The target, a PIN domain-containing protein from Cyanobacteriota: MYLLDTDHLTILERGGQDAQILLARLSNINPNEVVATTIVTYEEQTRGWLSFMAKSRSLEAQVEAYQKLQQHIVNFCSIPVIGFETPAAAIFQNLKKTYPRLGPMDLKIAAIVIANNATLLTRNMSDFSKIKDLKAEDWTINSP

The starting design, a minibinder of 64 residues: QKTVFEEMADAFYILPELSLEEFERLLEEFREALIREYGTGDKDAEQNFKFFENILKNYFKLSQ

The site combined hydrophobic target side chains, including Leu4, Leu12, Leu23, Leu26, Val35 and Ile79, with polar helix residues and exposed loop backbone. The binder covered most of it with its third helix, while its first helix lay along the target from Ala19 to Ser27. All structures and effects on binding described here were computed, and none was measured in an experiment. Each round made one substitution in the best binder design so far and was judged against that design.

Round 1 tried Phe52→Leu, and computed binding went down sharply. Phe52, on the binder's third helix, had rested against target Leu23, Leu26 and Ser27. With leucine, the binder could not be placed reliably, so there were no new contacts to inspect. Leucine is also hydrophobic, which suggested that the size or flat shape of the ring mattered. Phe52 stayed.

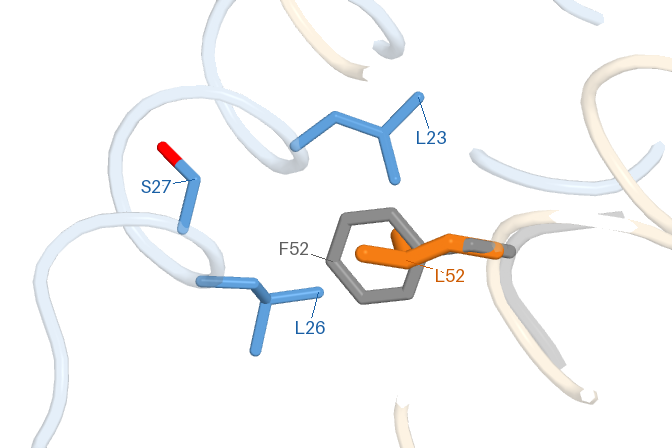
Phe52→Leu, with the old side chain in gray, the new one in orange, and target Leu23, Leu26 and Ser27 in blue. These views use one predicted model apiece and draw its polar contacts as dashes; the text goes by what most predictions agree on, which may be fewer bonds.

In round 2, Phe12→Ala was predicted to strengthen binding. This first-helix phenylalanine had leaned on target Ala19 and Gln20, whereas alanine only grazed target Leu23. Elsewhere, binder Glu6 reached target Asn28, binder Phe51 met target Leu26, and binder Tyr59 hydrogen-bonded to the backbone of target Leu12. Removing a bulky ring may have let the rest of the binder settle more closely. Ala12 was carried forward.

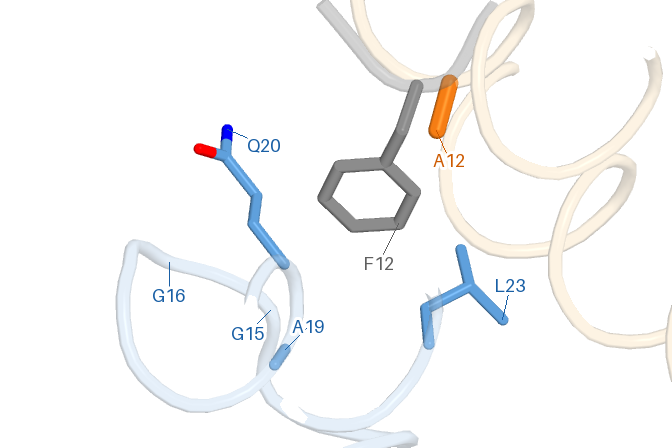
Phe12→Ala beside target Ala19, Gln20 and Leu23.

With Asp44→Val in round 3, the modelled interface improved. The aspartate, on the third helix, had touched Val34 in a target loop. Valine kept that contact and added target Asn32, although binder Phe51 lost target Leu26. A small nonpolar side chain probably suited this spot better than a carboxylate, which is costly to shield from water. Val44 joined Ala12 in the best design so far.

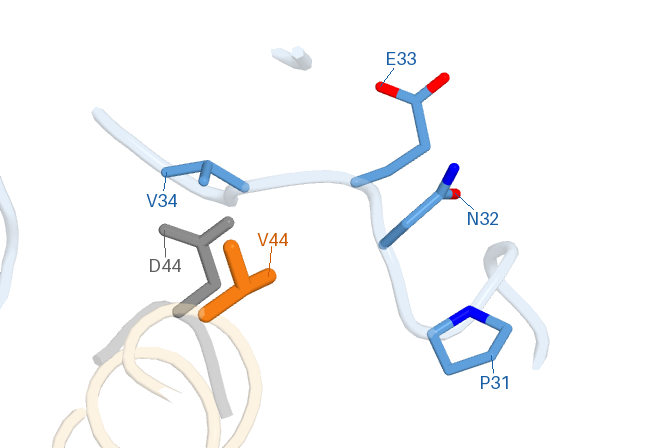
Asp44→Val against the target loop from Pro31 to Val34.

Round 4 tested Phe52→Tyr, which was predicted to weaken binding. Tyrosine retained the packing against target Leu23, Leu26 and Ser27 and added hydrogen bonds to the backbone of the latter two, while binder Glu6 lost target Asn28. A hydroxyl gives up bonds to water on entering an interface, and its new partners may not have repaid that cost. The substitution was dropped.

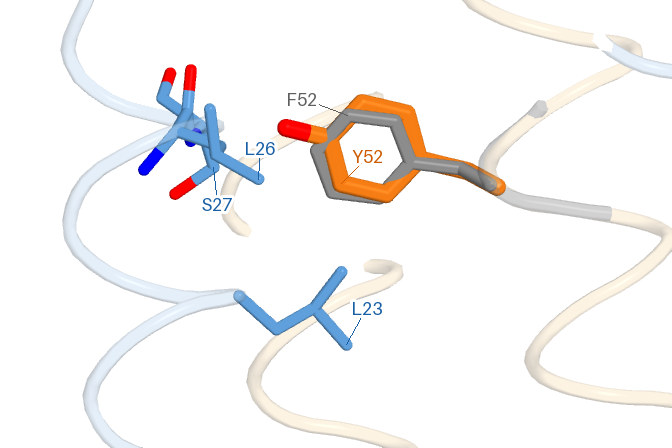
Phe52→Tyr with target Leu23, Leu26 and Ser27.

Round 5 introduced Tyr59→Met, and computed binding went up by a wide margin. Tyrosine, late in the third helix, had contacted target Leu12 and Gly15 and hydrogen-bonded to the Leu12 backbone. Methionine lay instead on target Ala19 and Gln20, the patch once occupied by binder Phe12. Binder Ala9 also picked up target Ala24, the backbone of binder Ala12 bonded to target Gln20, and binder Phe51 reached target Leu9. The flexible, nonpolar chain apparently helped both contacting helices seat well. Met59 was kept.

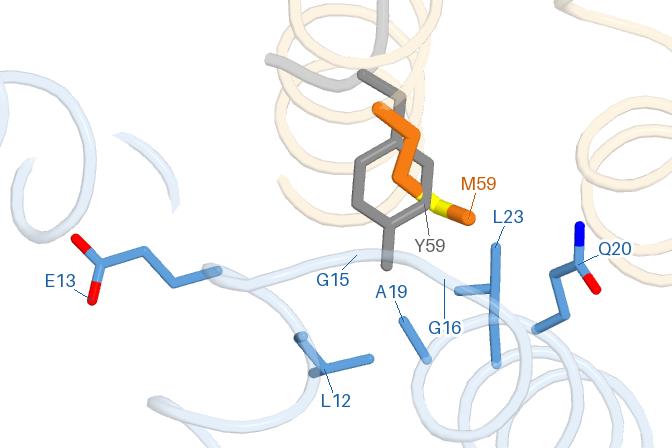
Tyr59→Met among target Leu12, Gly15, Ala19 and Gln20.

Lys50→Phe, in round 6, left computed binding about the same. The third-helix lysine had hydrogen-bonded to the backbone of target Cys77 and rested on target Ser78, and phenylalanine kept only the Ser78 contact. Binder Asn58 traded target Asn75 for the backbone of target Glu13, binder Asn54 lost its bond to target Ser78, and binder Phe51 lost target Leu9. The contacts did not explain why these losses cost so little. Lys50 remained.

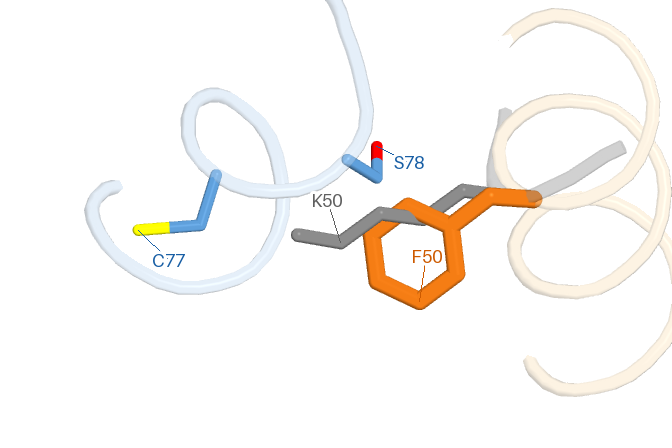
Lys50→Phe next to target Cys77 and Ser78.

In round 7, Met59→Arg was predicted to impair binding. Arginine left target Ala19 and Gln20 for Gly15. Binder Glu6 gained target Asn28, but the Ala9 and Ala12 contacts that the binder had acquired in round 5 vanished, and binder Ile55 lost target Leu23. Like tyrosine, arginine carries a polar tip and missed the patch that methionine covered, suggesting that nonpolar packing there was valuable. Met59 was retained.

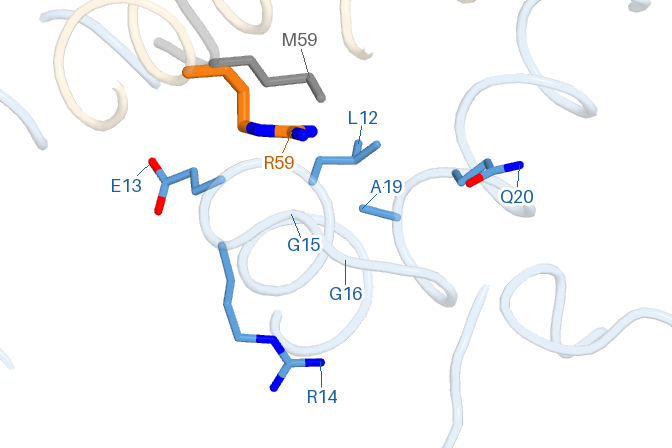
Met59→Arg near target Gly15, Ala19 and Gln20.

Round 8 applied Phe52→Tyr to the design that now carried Met59, and the modelled interface deteriorated again. The ring still lay on target Leu23, Leu26 and Ser27, with the same added backbone hydrogen bonds. Nothing was lost elsewhere this time, which pointed to the hydroxyl itself as the likely burden. Phenylalanine kept its place.

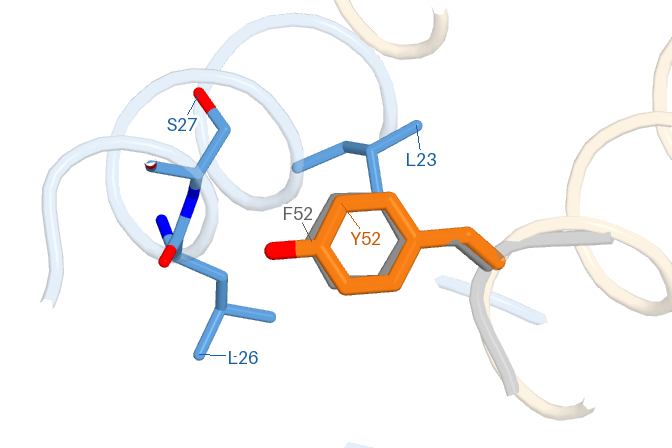
Phe52→Tyr facing target Leu23, Leu26 and Ser27.

Asn48→Val, in round 9, was predicted to weaken binding greatly. The asparagine had linked the binder's third helix to the backbone of target Glu33 through a hydrogen bond, which a valine side chain cannot form. The variant had no dependable placement on the target, so the loss of a polar anchor was a plausible reason that could not be confirmed. Asn48 stayed.

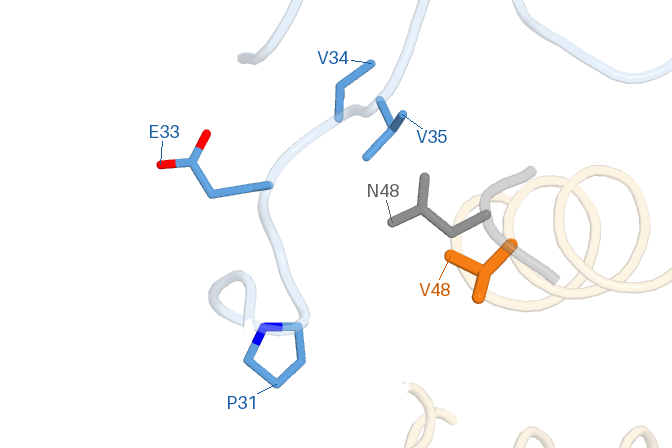
Asn48→Val, laid onto the earlier design's pose, with target Pro31, Glu33, Val34 and Val35.

Round 10 made Phe51→Tyr, with little effect on computed binding. Phenylalanine, in the middle of the third helix, had nestled among target Leu4, Leu9, Leu12, Val35 and Ile79, its backbone bonded to that of target Ser78. Tyrosine held target Leu12, Val35 and Ile79 and touched Ser78, but gave up Leu4, Leu9 and the backbone bond. Keeping an aromatic ring in this hydrophobic cluster may have been enough. Phe51 was left in place.

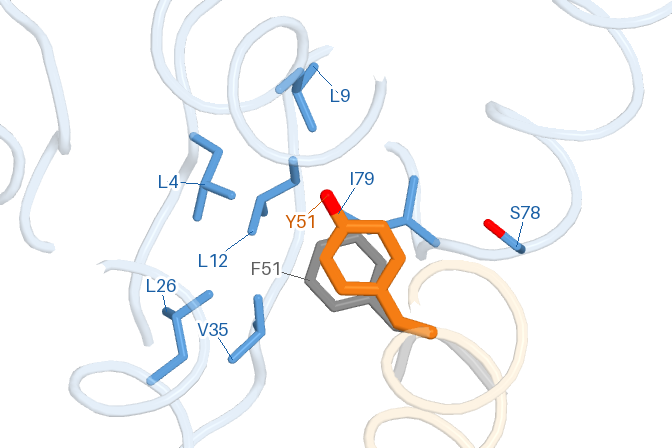
Phe51→Tyr amid target Leu4, Leu9, Leu12, Val35, Ser78 and Ile79.

After Asn58→Thr in round 11, predicted binding was essentially unchanged. The third-helix asparagine had hydrogen-bonded to target Asn75, while the shorter threonine rested against target Glu13. Either the new contact compensated or the bond was worth little, as is common where water can compete. Threonine was not adopted.

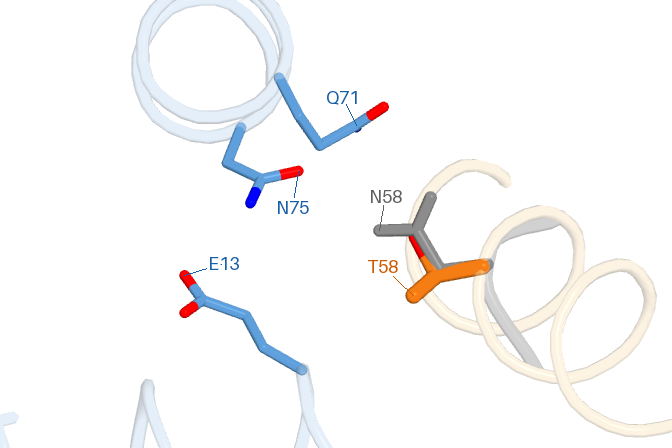
Asn58→Thr with target Glu13, Gln71 and Asn75.

Round 12 tried Lys50→Gln, and computed binding held steady. Glutamine lost lysine's hydrogen bond to the target Cys77 backbone and merely brushed target Ser78. Together with round 6, this suggested that neither that bond nor the positive charge contributed much. The best design so far kept its lysine.

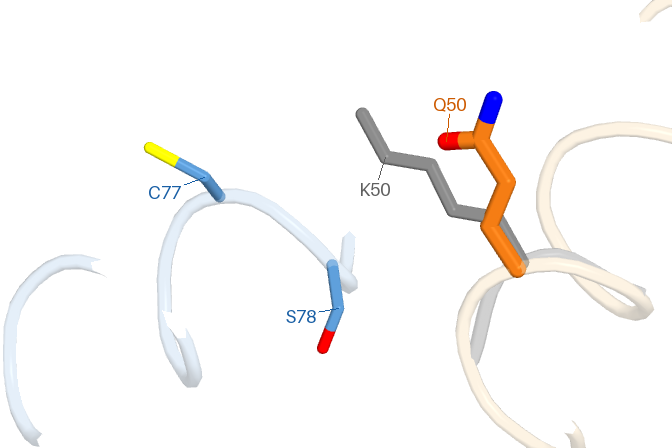
Lys50→Gln beside target Cys77 and Ser78.

In round 13, Leu56→Ile made no clear difference to predicted binding. Both isomers only skimmed target Leu23 from the third helix, so moving the side-chain branch probably had little packing to disturb. Binder Asn58 switched its hydrogen bond from target Asn75 to the backbone of target Glu13. Leu56 remained.

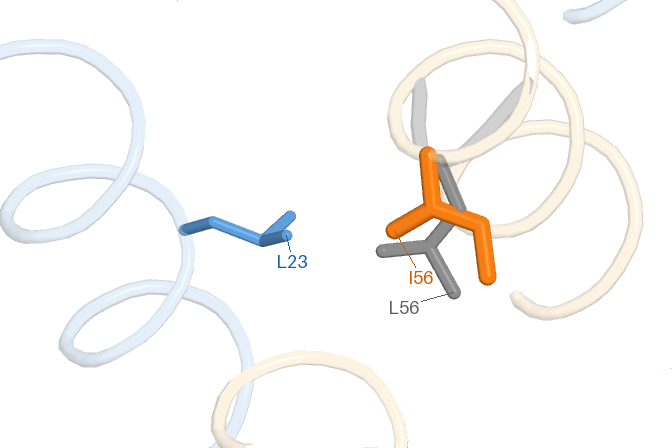
Leu56→Ile near target Leu23.

Ile55→Thr, in round 14, left the modelled interface about as favorable as before. Threonine touched target Leu12 and Leu23, just as this third-helix isoleucine had. Both side chains branch close to the backbone, and threonine's methyl group may have preserved enough packing despite its neighboring hydroxyl. Ile55 was retained.

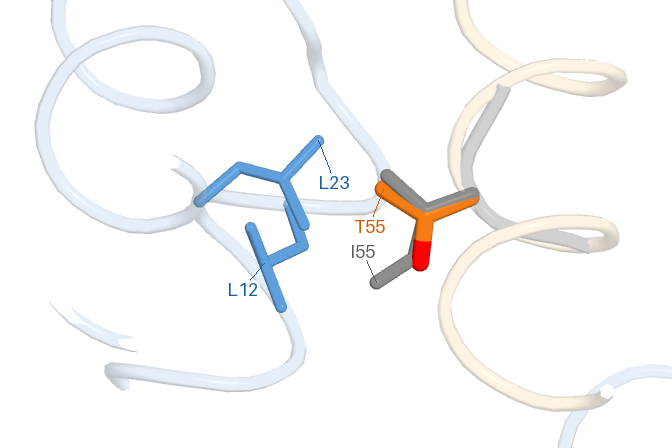
Ile55→Thr with target Leu12 and Leu23.

Round 15 brought Val44→Trp, and computed binding went down. Tryptophan kept valine's contacts with target Asn32 and Val34, added Pro31, and hydrogen-bonded to the Glu33 backbone. However, binder Asn48 lost its own bond to that backbone and binder Phe51 lost target Leu4 and Leu9, although binder Asn58 gained a bond to target Glu13. The large ring seemed to make its contacts at the expense of more useful ones. Val44 stayed.

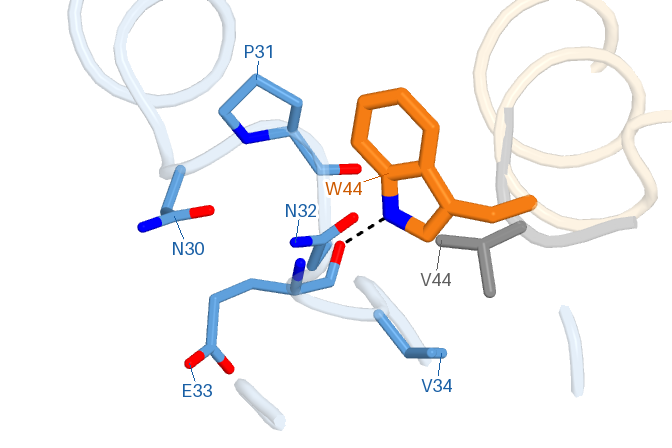
Val44→Trp along the target stretch from Asn30 to Val34.

With Val44→Pro in round 16, predicted binding scarcely moved. Proline sat against target Asn32 and Val34, as valine had, and no other contacts changed. Set beside aspartate and tryptophan, this suggested that the target loop preferred a compact, nonpolar partner. Valine was carried on.

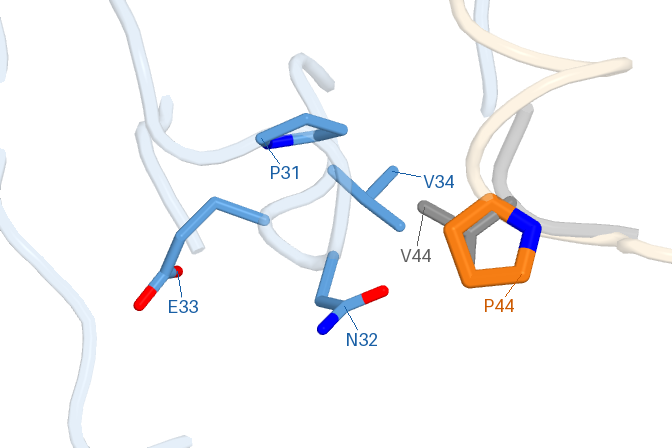
Val44→Pro beside target Pro31, Asn32, Glu33 and Val34.

Round 17 tested Ile55→Trp, and the modelled interface deteriorated. Tryptophan extended beyond target Leu12 and Leu23 to Glu13 and Asn75. Around it, binder Phe51 exchanged target Leu9 for Leu26, binder Asn58 left target Asn75 for the backbone of Leu12 and Glu13, and binder Ala9 lost target Ala24. Since the smaller threonine had been tolerated, excess bulk shifting the neighbors was a reasonable inference. Tryptophan was set aside.

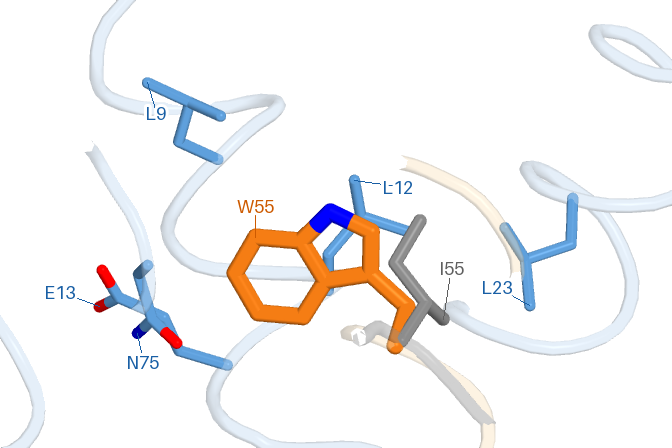
Ile55→Trp among target Leu9, Leu12, Glu13, Leu23 and Asn75.

In round 18, Phe52→Ala was predicted to impair binding. Alanine made no lasting contact with the target, presumably because its methyl group could not reach target Leu23, Leu26 and Ser27 as the ring had. The contacts did not explain why leucine had cost more, though it had been tried in a different background. Phe52 was kept.

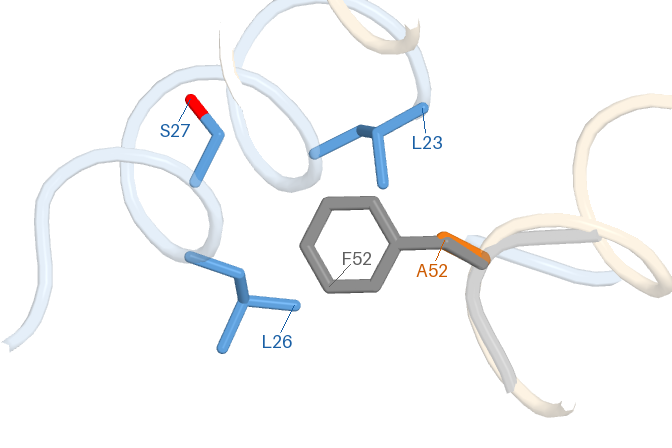
Phe52→Ala opposite target Leu23, Leu26 and Ser27.

The best design overall came from round 5 and carried Phe12→Ala + Asp44→Val + Tyr59→Met. Its interface was modelled with confidence, and its predicted binding was far better than that of the starting design.

Its sequence was: QKTVFEEMADAAYILPELSLEEFERLLEEFREALIREYGTGDKVAEQNFKFFENILKNMFKLSQ

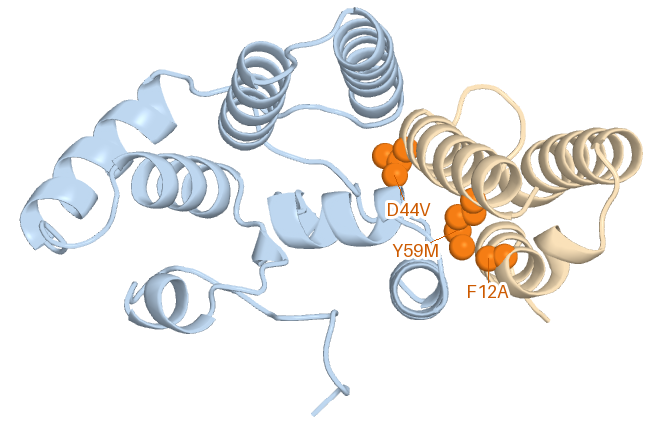
The whole final complex, with the target in pale blue, the binder in pale orange, and the side chains that differ from the start as orange spheres.

Against this target, the predictions favored a helix with an aromatic center and a polar anchor. Binder position 52 called for phenylalanine over target Leu23, Leu26 and Ser27, while position 51 accepted phenylalanine or tyrosine against target Leu12, Val35 and Ile79. Binder Asn48 appeared to supply the anchor through the backbone of target Glu33. Around this center, the preferred binder residues were methionine at 59 against target Ala19 and Gln20, a compact nonpolar side chain at 44 against target Asn32 and Val34, a modest branched one at 55 against target Leu12 and Leu23, and a small one at 12. Binder positions 50, 56 and 58 tolerated the substitutions tried.

The predictions argued against large rings at binder positions 12, 44 and 55, aspartate at 44, valine at 48, tyrosine or arginine at 59, and either shrinking Phe52 or giving it a hydroxyl. They favored side chains that fitted their own patch and left their neighbors well seated, even when a larger one would have touched more of the target.